Target, Antitoxin VbhA domain-containing protein: MYANHEYKSSGIFLDKDIDIVKTAYEAVVSGERDPALSRADVARYVLKMYDRGVVNPSKLQQLAALYFRTKLRVG

Starting antibody Fv, with VH and VL each numbered sequentially: VH: QVQLQQPGAELVKPGASVKLSCKASGYIFTIYDMNWVKQRPGQGLEWIGNIFPGPGSTNYNERFKSKATLTVDTSSSTAYMQLSSLTSDDSAVYYCARESVATGGLYYWGQGTLVTVSA VL: EIVMTQAAPSVPVTPGESVSISCRSSKSLLDFFGVSQLYWFLQRPGQSPQLLIYRASNRYSGVPDRFSGSGSGTAFTLRISRVEAEDVGVYYCLQSNLEPLTFGAGTKLELK

All structures and mutation effects here are computed predictions, not measurements.

## Variant 1

Is VH F52D / VL F33D predicted to reduce binding to the target?

Result: Yes, predicted binding falls. In the starting design, VH Phe52 rests against target Met49, Arg52, Val54 and Leu63, while VL Phe33 lies on target Ala40 and Ala43. With both aspartates, the model finds no reliable binding arrangement. Burying a charge on these largely nonpolar surfaces is probably costly, though either mutation could be responsible.

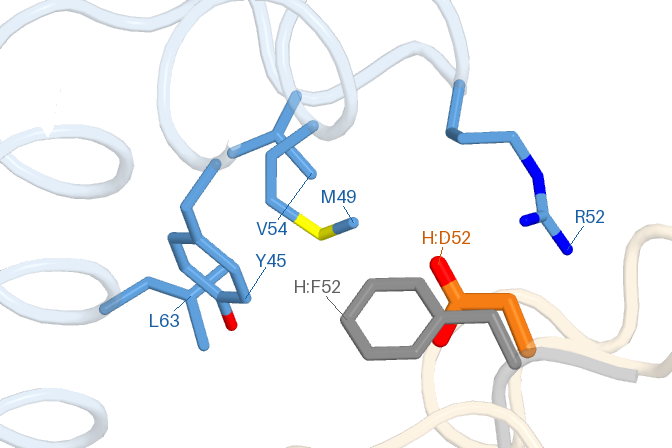
VH F52D, overlaid on the earlier pose near target Met49, Arg52, Val54 and Leu63, with the old side chain gray, the new one orange and the target blue. Throughout, dashed lines are the polar contacts of just the one model drawn; the text counts only contacts that most of the models share.

## Variant 2

In which direction does VH N50Y / VH F52L shift predicted affinity?

Result: Neither; affinity is likely about the same. VH Asn50 only grazes target Arg52, whereas tyrosine lies against it and forms a hydrogen bond. The smaller VH Leu52 keeps only target Met49 from the phenylalanine's patch. As the binder shifts, VH Tyr32 gains a hydrogen bond to the backbone of target Tyr67, but VH Ser57 loses its bonds to target Arg52. Gains and losses may cancel, and the starting design stays.

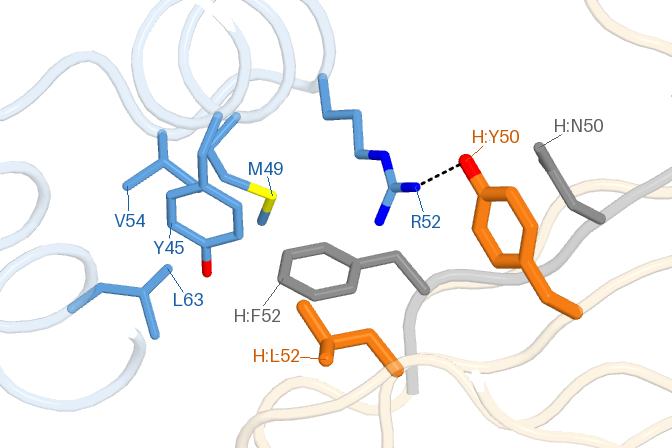
VH N50Y / VH F52L near target Met49, Arg52, Val54 and Leu63.

## Variant 3

With VH I31L / VL N97L, would you expect a stronger or weaker binder?

Result: Weaker, by prediction. VH Ile31 nestles against target Leu63, Leu66 and Tyr67 and makes a backbone hydrogen bond with target Tyr45. VL Asn97 has no consistent target contact. The variant cannot be placed with confidence. Leucine branches farther from the backbone than isoleucine and may fit differently, but the VL mutation could also matter.

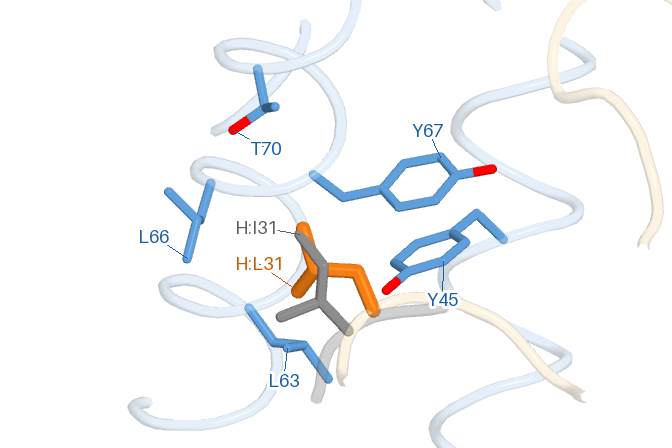
VH I31L near target Tyr45, Leu63, Leu66 and Tyr67.

## Variant 4

Is the VH Y32S / VL D31S variant modelled as a weaker or stronger partner?

Result: Weaker, it appears. VH Tyr32 leans on target Tyr67, and VL Asp31 forms a salt bridge with target Arg44. Serine supplies neither a ring nor a charge, and no convincing complex emerges. Either loss could explain the decline.

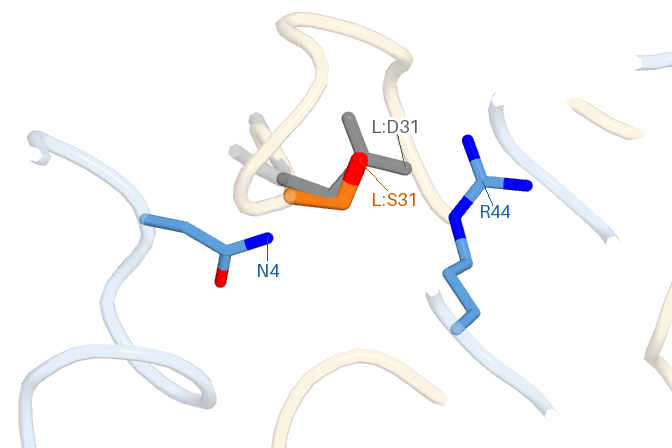
VL D31S, overlaid on the earlier pose near target Asn4 and Arg44.

## Variant 5

Does VL D31N alone hurt or help predicted binding?

Result: It hurts predicted binding. Asparagine is nearly the same shape as aspartate but cannot form the salt bridge with target Arg44, and the binder's placement becomes uncertain. This suggests that the negative charge itself matters, which may also explain the serine result.

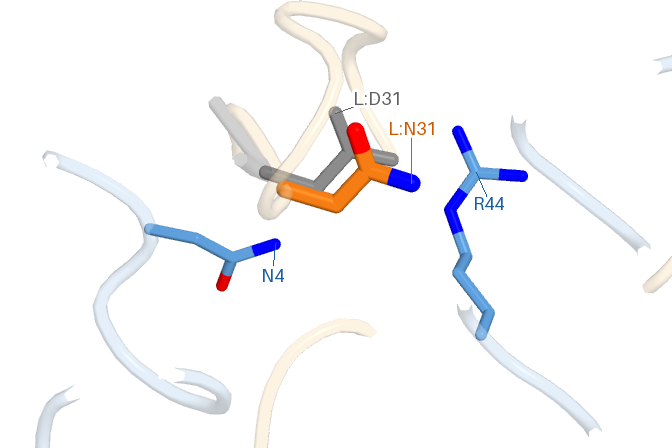
VL D31N, overlaid on the earlier pose near target Asn4 and Arg44.

## Variant 6

Is VL F32V / VL S96E expected to disrupt association with the target?

Result: Yes, modelled association is weakened. VL Phe32 touches target Tyr2, while VL Ser96 has no regular partner on the target. The variant yields no dependable pose. Valine's shorter reach or glutamate's added charge could be at fault, and this pair cannot separate them.

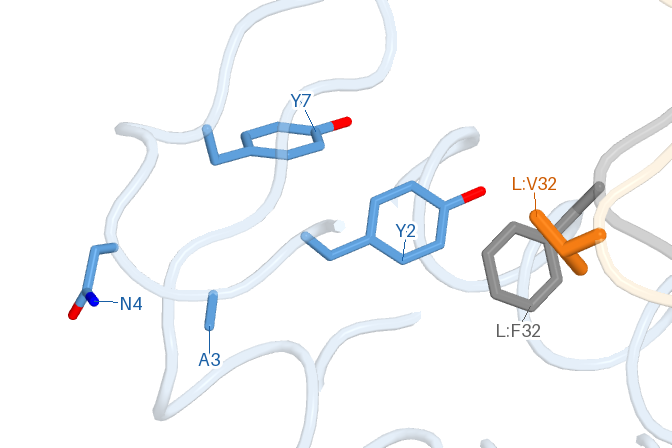
VL F32V near target Tyr2, Ala3, Asn4 and Tyr7.

## Variant 7

Does VH I28K reduce predicted binding?

Result: Yes, the prediction worsens. VH Ile28, in CDR-H1, makes a hydrophobic contact with target Leu66. With lysine, the model cannot settle on a binding mode. A flexible, charged side chain is probably a poor substitute against leucine. The starting design remains the best design so far.

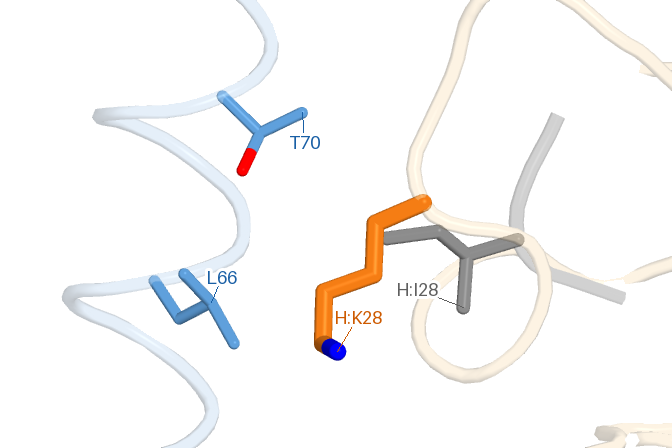
VH I28K near target Leu66 and Thr70.

## Variant 8

Which way does VH Y32H / VL V35A move predicted affinity?

Result: Upward; affinity likely rises. VH His32 keeps a ring against target Tyr67, and VL Ala35, like the valine, only brushes target Arg44. The binder shifts, bringing VH Glu99 snugly against target Tyr67 while VL Phe32 leaves target Tyr2. Smaller side chains may allow better seating, though neither mutation can be credited alone. Both carry forward in the best design so far.

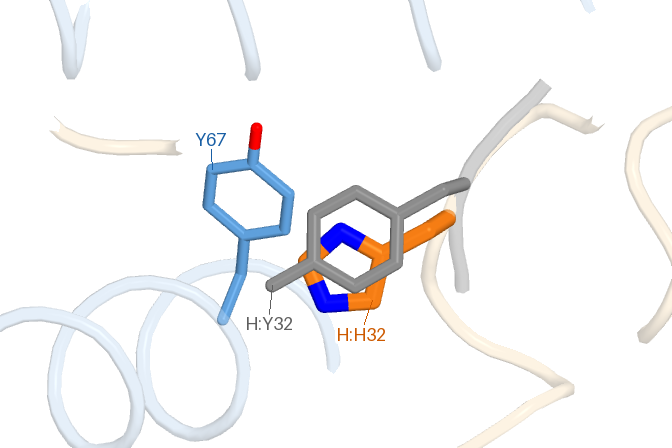
VH Y32H beside target Tyr67.

## Variant 9

If VL E99R were made, would the predicted binder be stronger or weaker?

Result: Weaker, in the model. Neither side chain at this CDR-L3 position contacts the target consistently, so the effect looks indirect. The pose moves, and the other chain's VH Glu99 trades its hydrogen bond and packing with target Tyr67 for a salt bridge with target Lys48. VH Val101 also gains contact with target Tyr45. Added positive charge may be unwelcome opposite target Lys48 and Arg52, and the mutation is dropped.

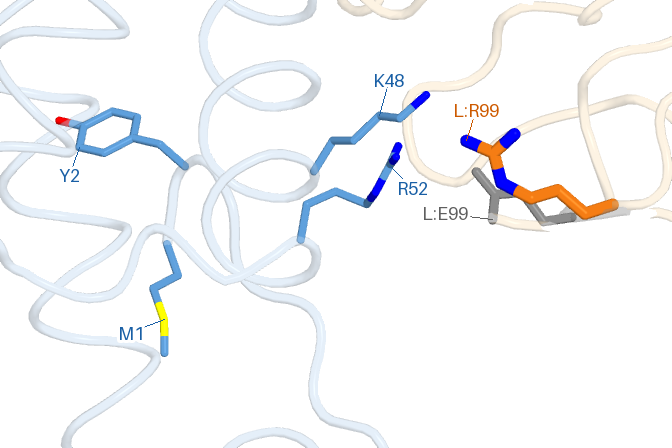
VL E99R with target Met1, Tyr2, Lys48 and Arg52.

## Variant 10

Is VH D33V / VH S57D predicted to make a weaker or stronger partner?

Result: Much weaker, it appears. VH Asp33 forms salt bridges with target Lys48 and Arg52, and VH Ser57 holds that same arginine through several hydrogen bonds. The variant has no credible docked arrangement. Valine cannot pair with either charge, and an aspartate at VH position 57 does not make up for it, possibly doing harm of its own.

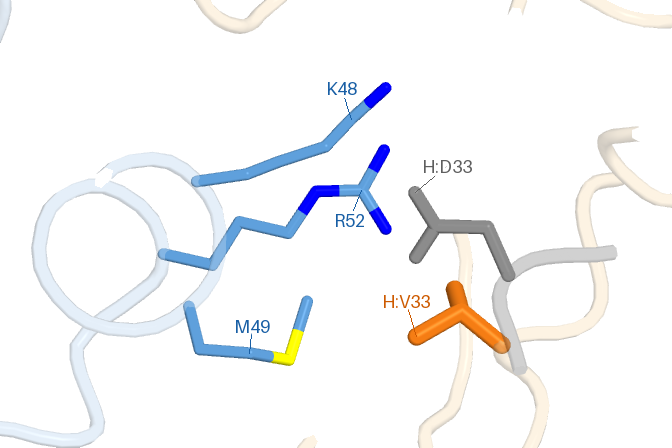
VH D33V near target Lys48, Met49 and Arg52.

## Variant 11

Would you say VH D33W hurts or helps modelled binding?

Result: It hurts predicted binding badly. Tryptophan removes the charge that pairs with target Lys48 and Arg52 and adds considerable bulk, again leaving the pose unresolved. Valine and tryptophan differ greatly in size, so the missing charge is the simplest explanation for both results.

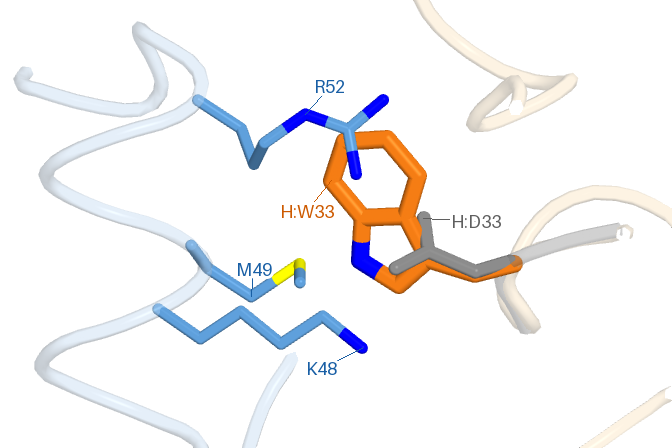
VH D33W, overlaid on the earlier pose near target Lys48, Met49 and Arg52.

## Variant 12

Does VL L98Q / VL E99L disrupt the predicted association?

Result: No, predicted association is essentially unaffected. Glutamine gives up the contact of VL Leu98 with target His5, and VL position 99 still has no steady partner. The His5 contact seems dispensable. Tolerance of leucine also suggests that VL E99R suffered from gaining arginine more than from losing glutamate. Neither mutation is kept.

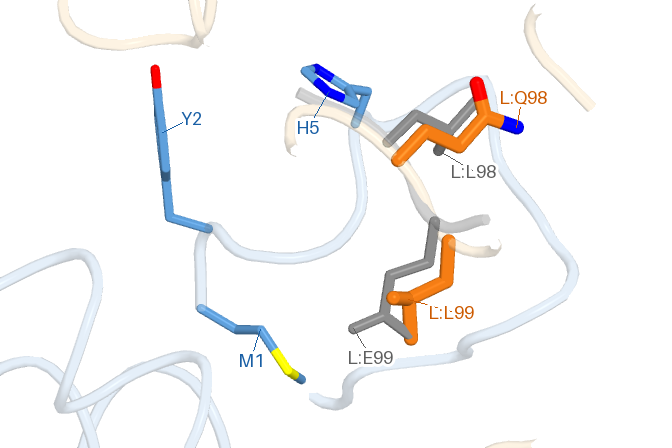
VL L98Q / VL E99L with target Met1, Tyr2 and His5.

## Variant 13

Is VH F52L / VH A102P expected to reduce binding?

Result: No, predicted binding increases. VH Ala102, in CDR-H3, only skims target Asp41 and Lys71, but proline fits against target Asp41, Arg44, Tyr45, Tyr67 and Phe68. VH Leu52 retains target Met49 and Arg52 while releasing Val54 and Leu63.

The pose adjusts: VH Ile28 reaches target Thr70, VH Ser57 presses on target Arg52, and VH Glu99 pairs with target Lys48. VH Ile31 loses target Leu63, and VH Glu99 and Val101 stop packing against target Tyr67. Proline's ring plausibly fills space and stiffens the loop, although it is not tested alone. Both mutations join the best design so far.

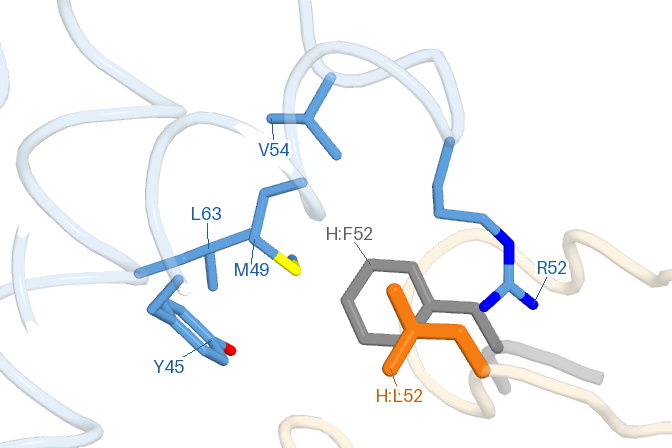
VH F52L near target Met49, Arg52, Val54 and Leu63.

## Variant 14

In which direction does VL R55Y shift the computed affinity?

Result: Upward; affinity likely improves. VL Arg55, in CDR-L2, forms a salt bridge with target Asp41 but sits near the like charge of target Arg44. Tyrosine hydrogen-bonds to Asp41 and lies against both residues, probably relieving repulsion while keeping a polar link.

VH Pro102 also gains a backbone hydrogen bond with target Lys48, and VH Thr103 meets target Arg44. Contacts of VH Val101 with target Lys71 and VL Phe33 with target Ala40 disappear. The mutation enters the best design so far.

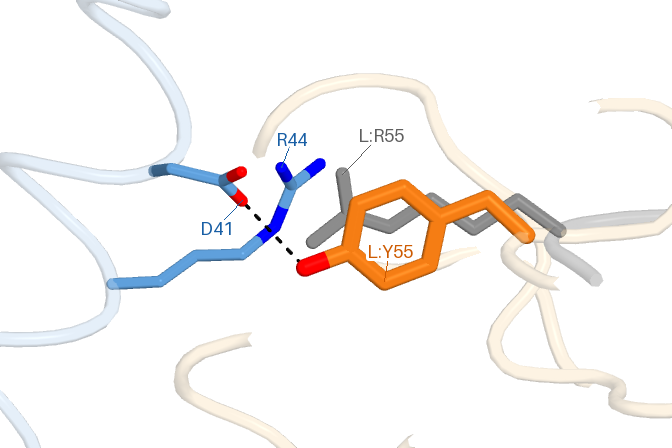
VL R55Y beside target Asp41 and Arg44.

## Variant 15

With VH I31L / VH G54A, would you predict a stronger or weaker binder?

Result: Weaker, the model says. VH Leu31 preserves the backbone bond to target Tyr45 and the contacts with target Leu66 and Tyr67, and adds target Leu63. VH Ala54 just reaches target Met49, where glycine had no lasting contact. These contacts do not explain the decline. Both variants containing VH I31L fare worse, but each carries another mutation. This pair is not kept.

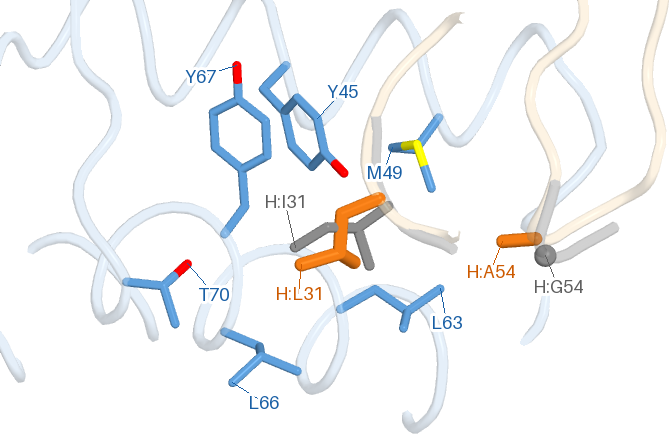
VH I31L / VH G54A near target Tyr45, Met49, Leu63, Leu66 and Tyr67.

## The resulting design

The best design overall is variant 14, carrying VH Y32H / VH F52L / VH A102P / VL V35A / VL R55Y. Its predicted binding is far better than that of the starting design, with moderate confidence in the modelled interface.

Final sequence: VH: QVQLQQPGAELVKPGASVKLSCKASGYIFTIHDMNWVKQRPGQGLEWIGNILPGPGSTNYNERFKSKATLTVDTSSSTAYMQLSSLTSDDSAVYYCARESVPTGGLYYWGQGTLVTVSA VL: EIVMTQAAPSVPVTPGESVSISCRSSKSLLDFFGASQLYWFLQRPGQSPQLLIYYASNRYSGVPDRFSGSGSGTAFTLRISRVEAEDVGVYYCLQSNLEPLTFGAGTKLELK

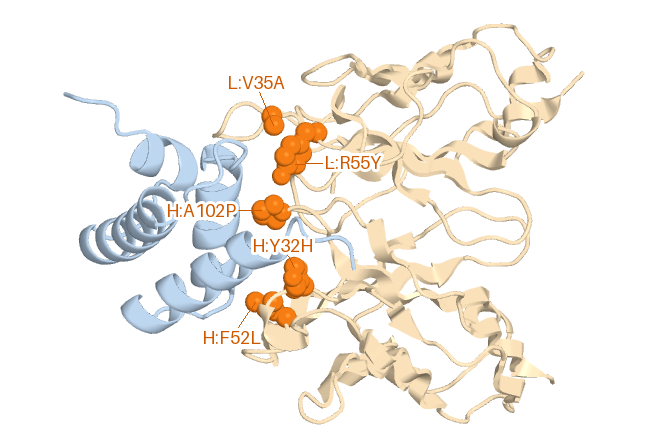
The final complex, with the target pale blue, the binder pale orange and the side chains that differ from the start as orange spheres.

## What this target wants

The predictions favor aspartates facing the target's basic residues: VH Asp33 for Lys48 and Arg52, and VL Asp31 for Arg44. VH Asn50 and Ser57 add hydrogen bonds to target Arg52. Where target Asp41 and Arg44 sit together, a neutral tyrosine at VL position 55 is preferred to arginine.

Around these charges, the favored design offers close packing. Hydrophobic VH Ile28 and Ile31 cover target Leu66, the VH His32 ring meets target Tyr67, and compact VH Pro102 fits among target Asp41, Arg44, Tyr45 and Tyr67. VH Leu52 lies on target Met49, and VL Phe33 on target Ala43, Arg44 and Leu47.

The predictions argue against neutralizing either key aspartate, placing charges on nonpolar patches, or introducing arginine at VL position 99. An extra contact or a conservative substitution does not guarantee better predicted binding.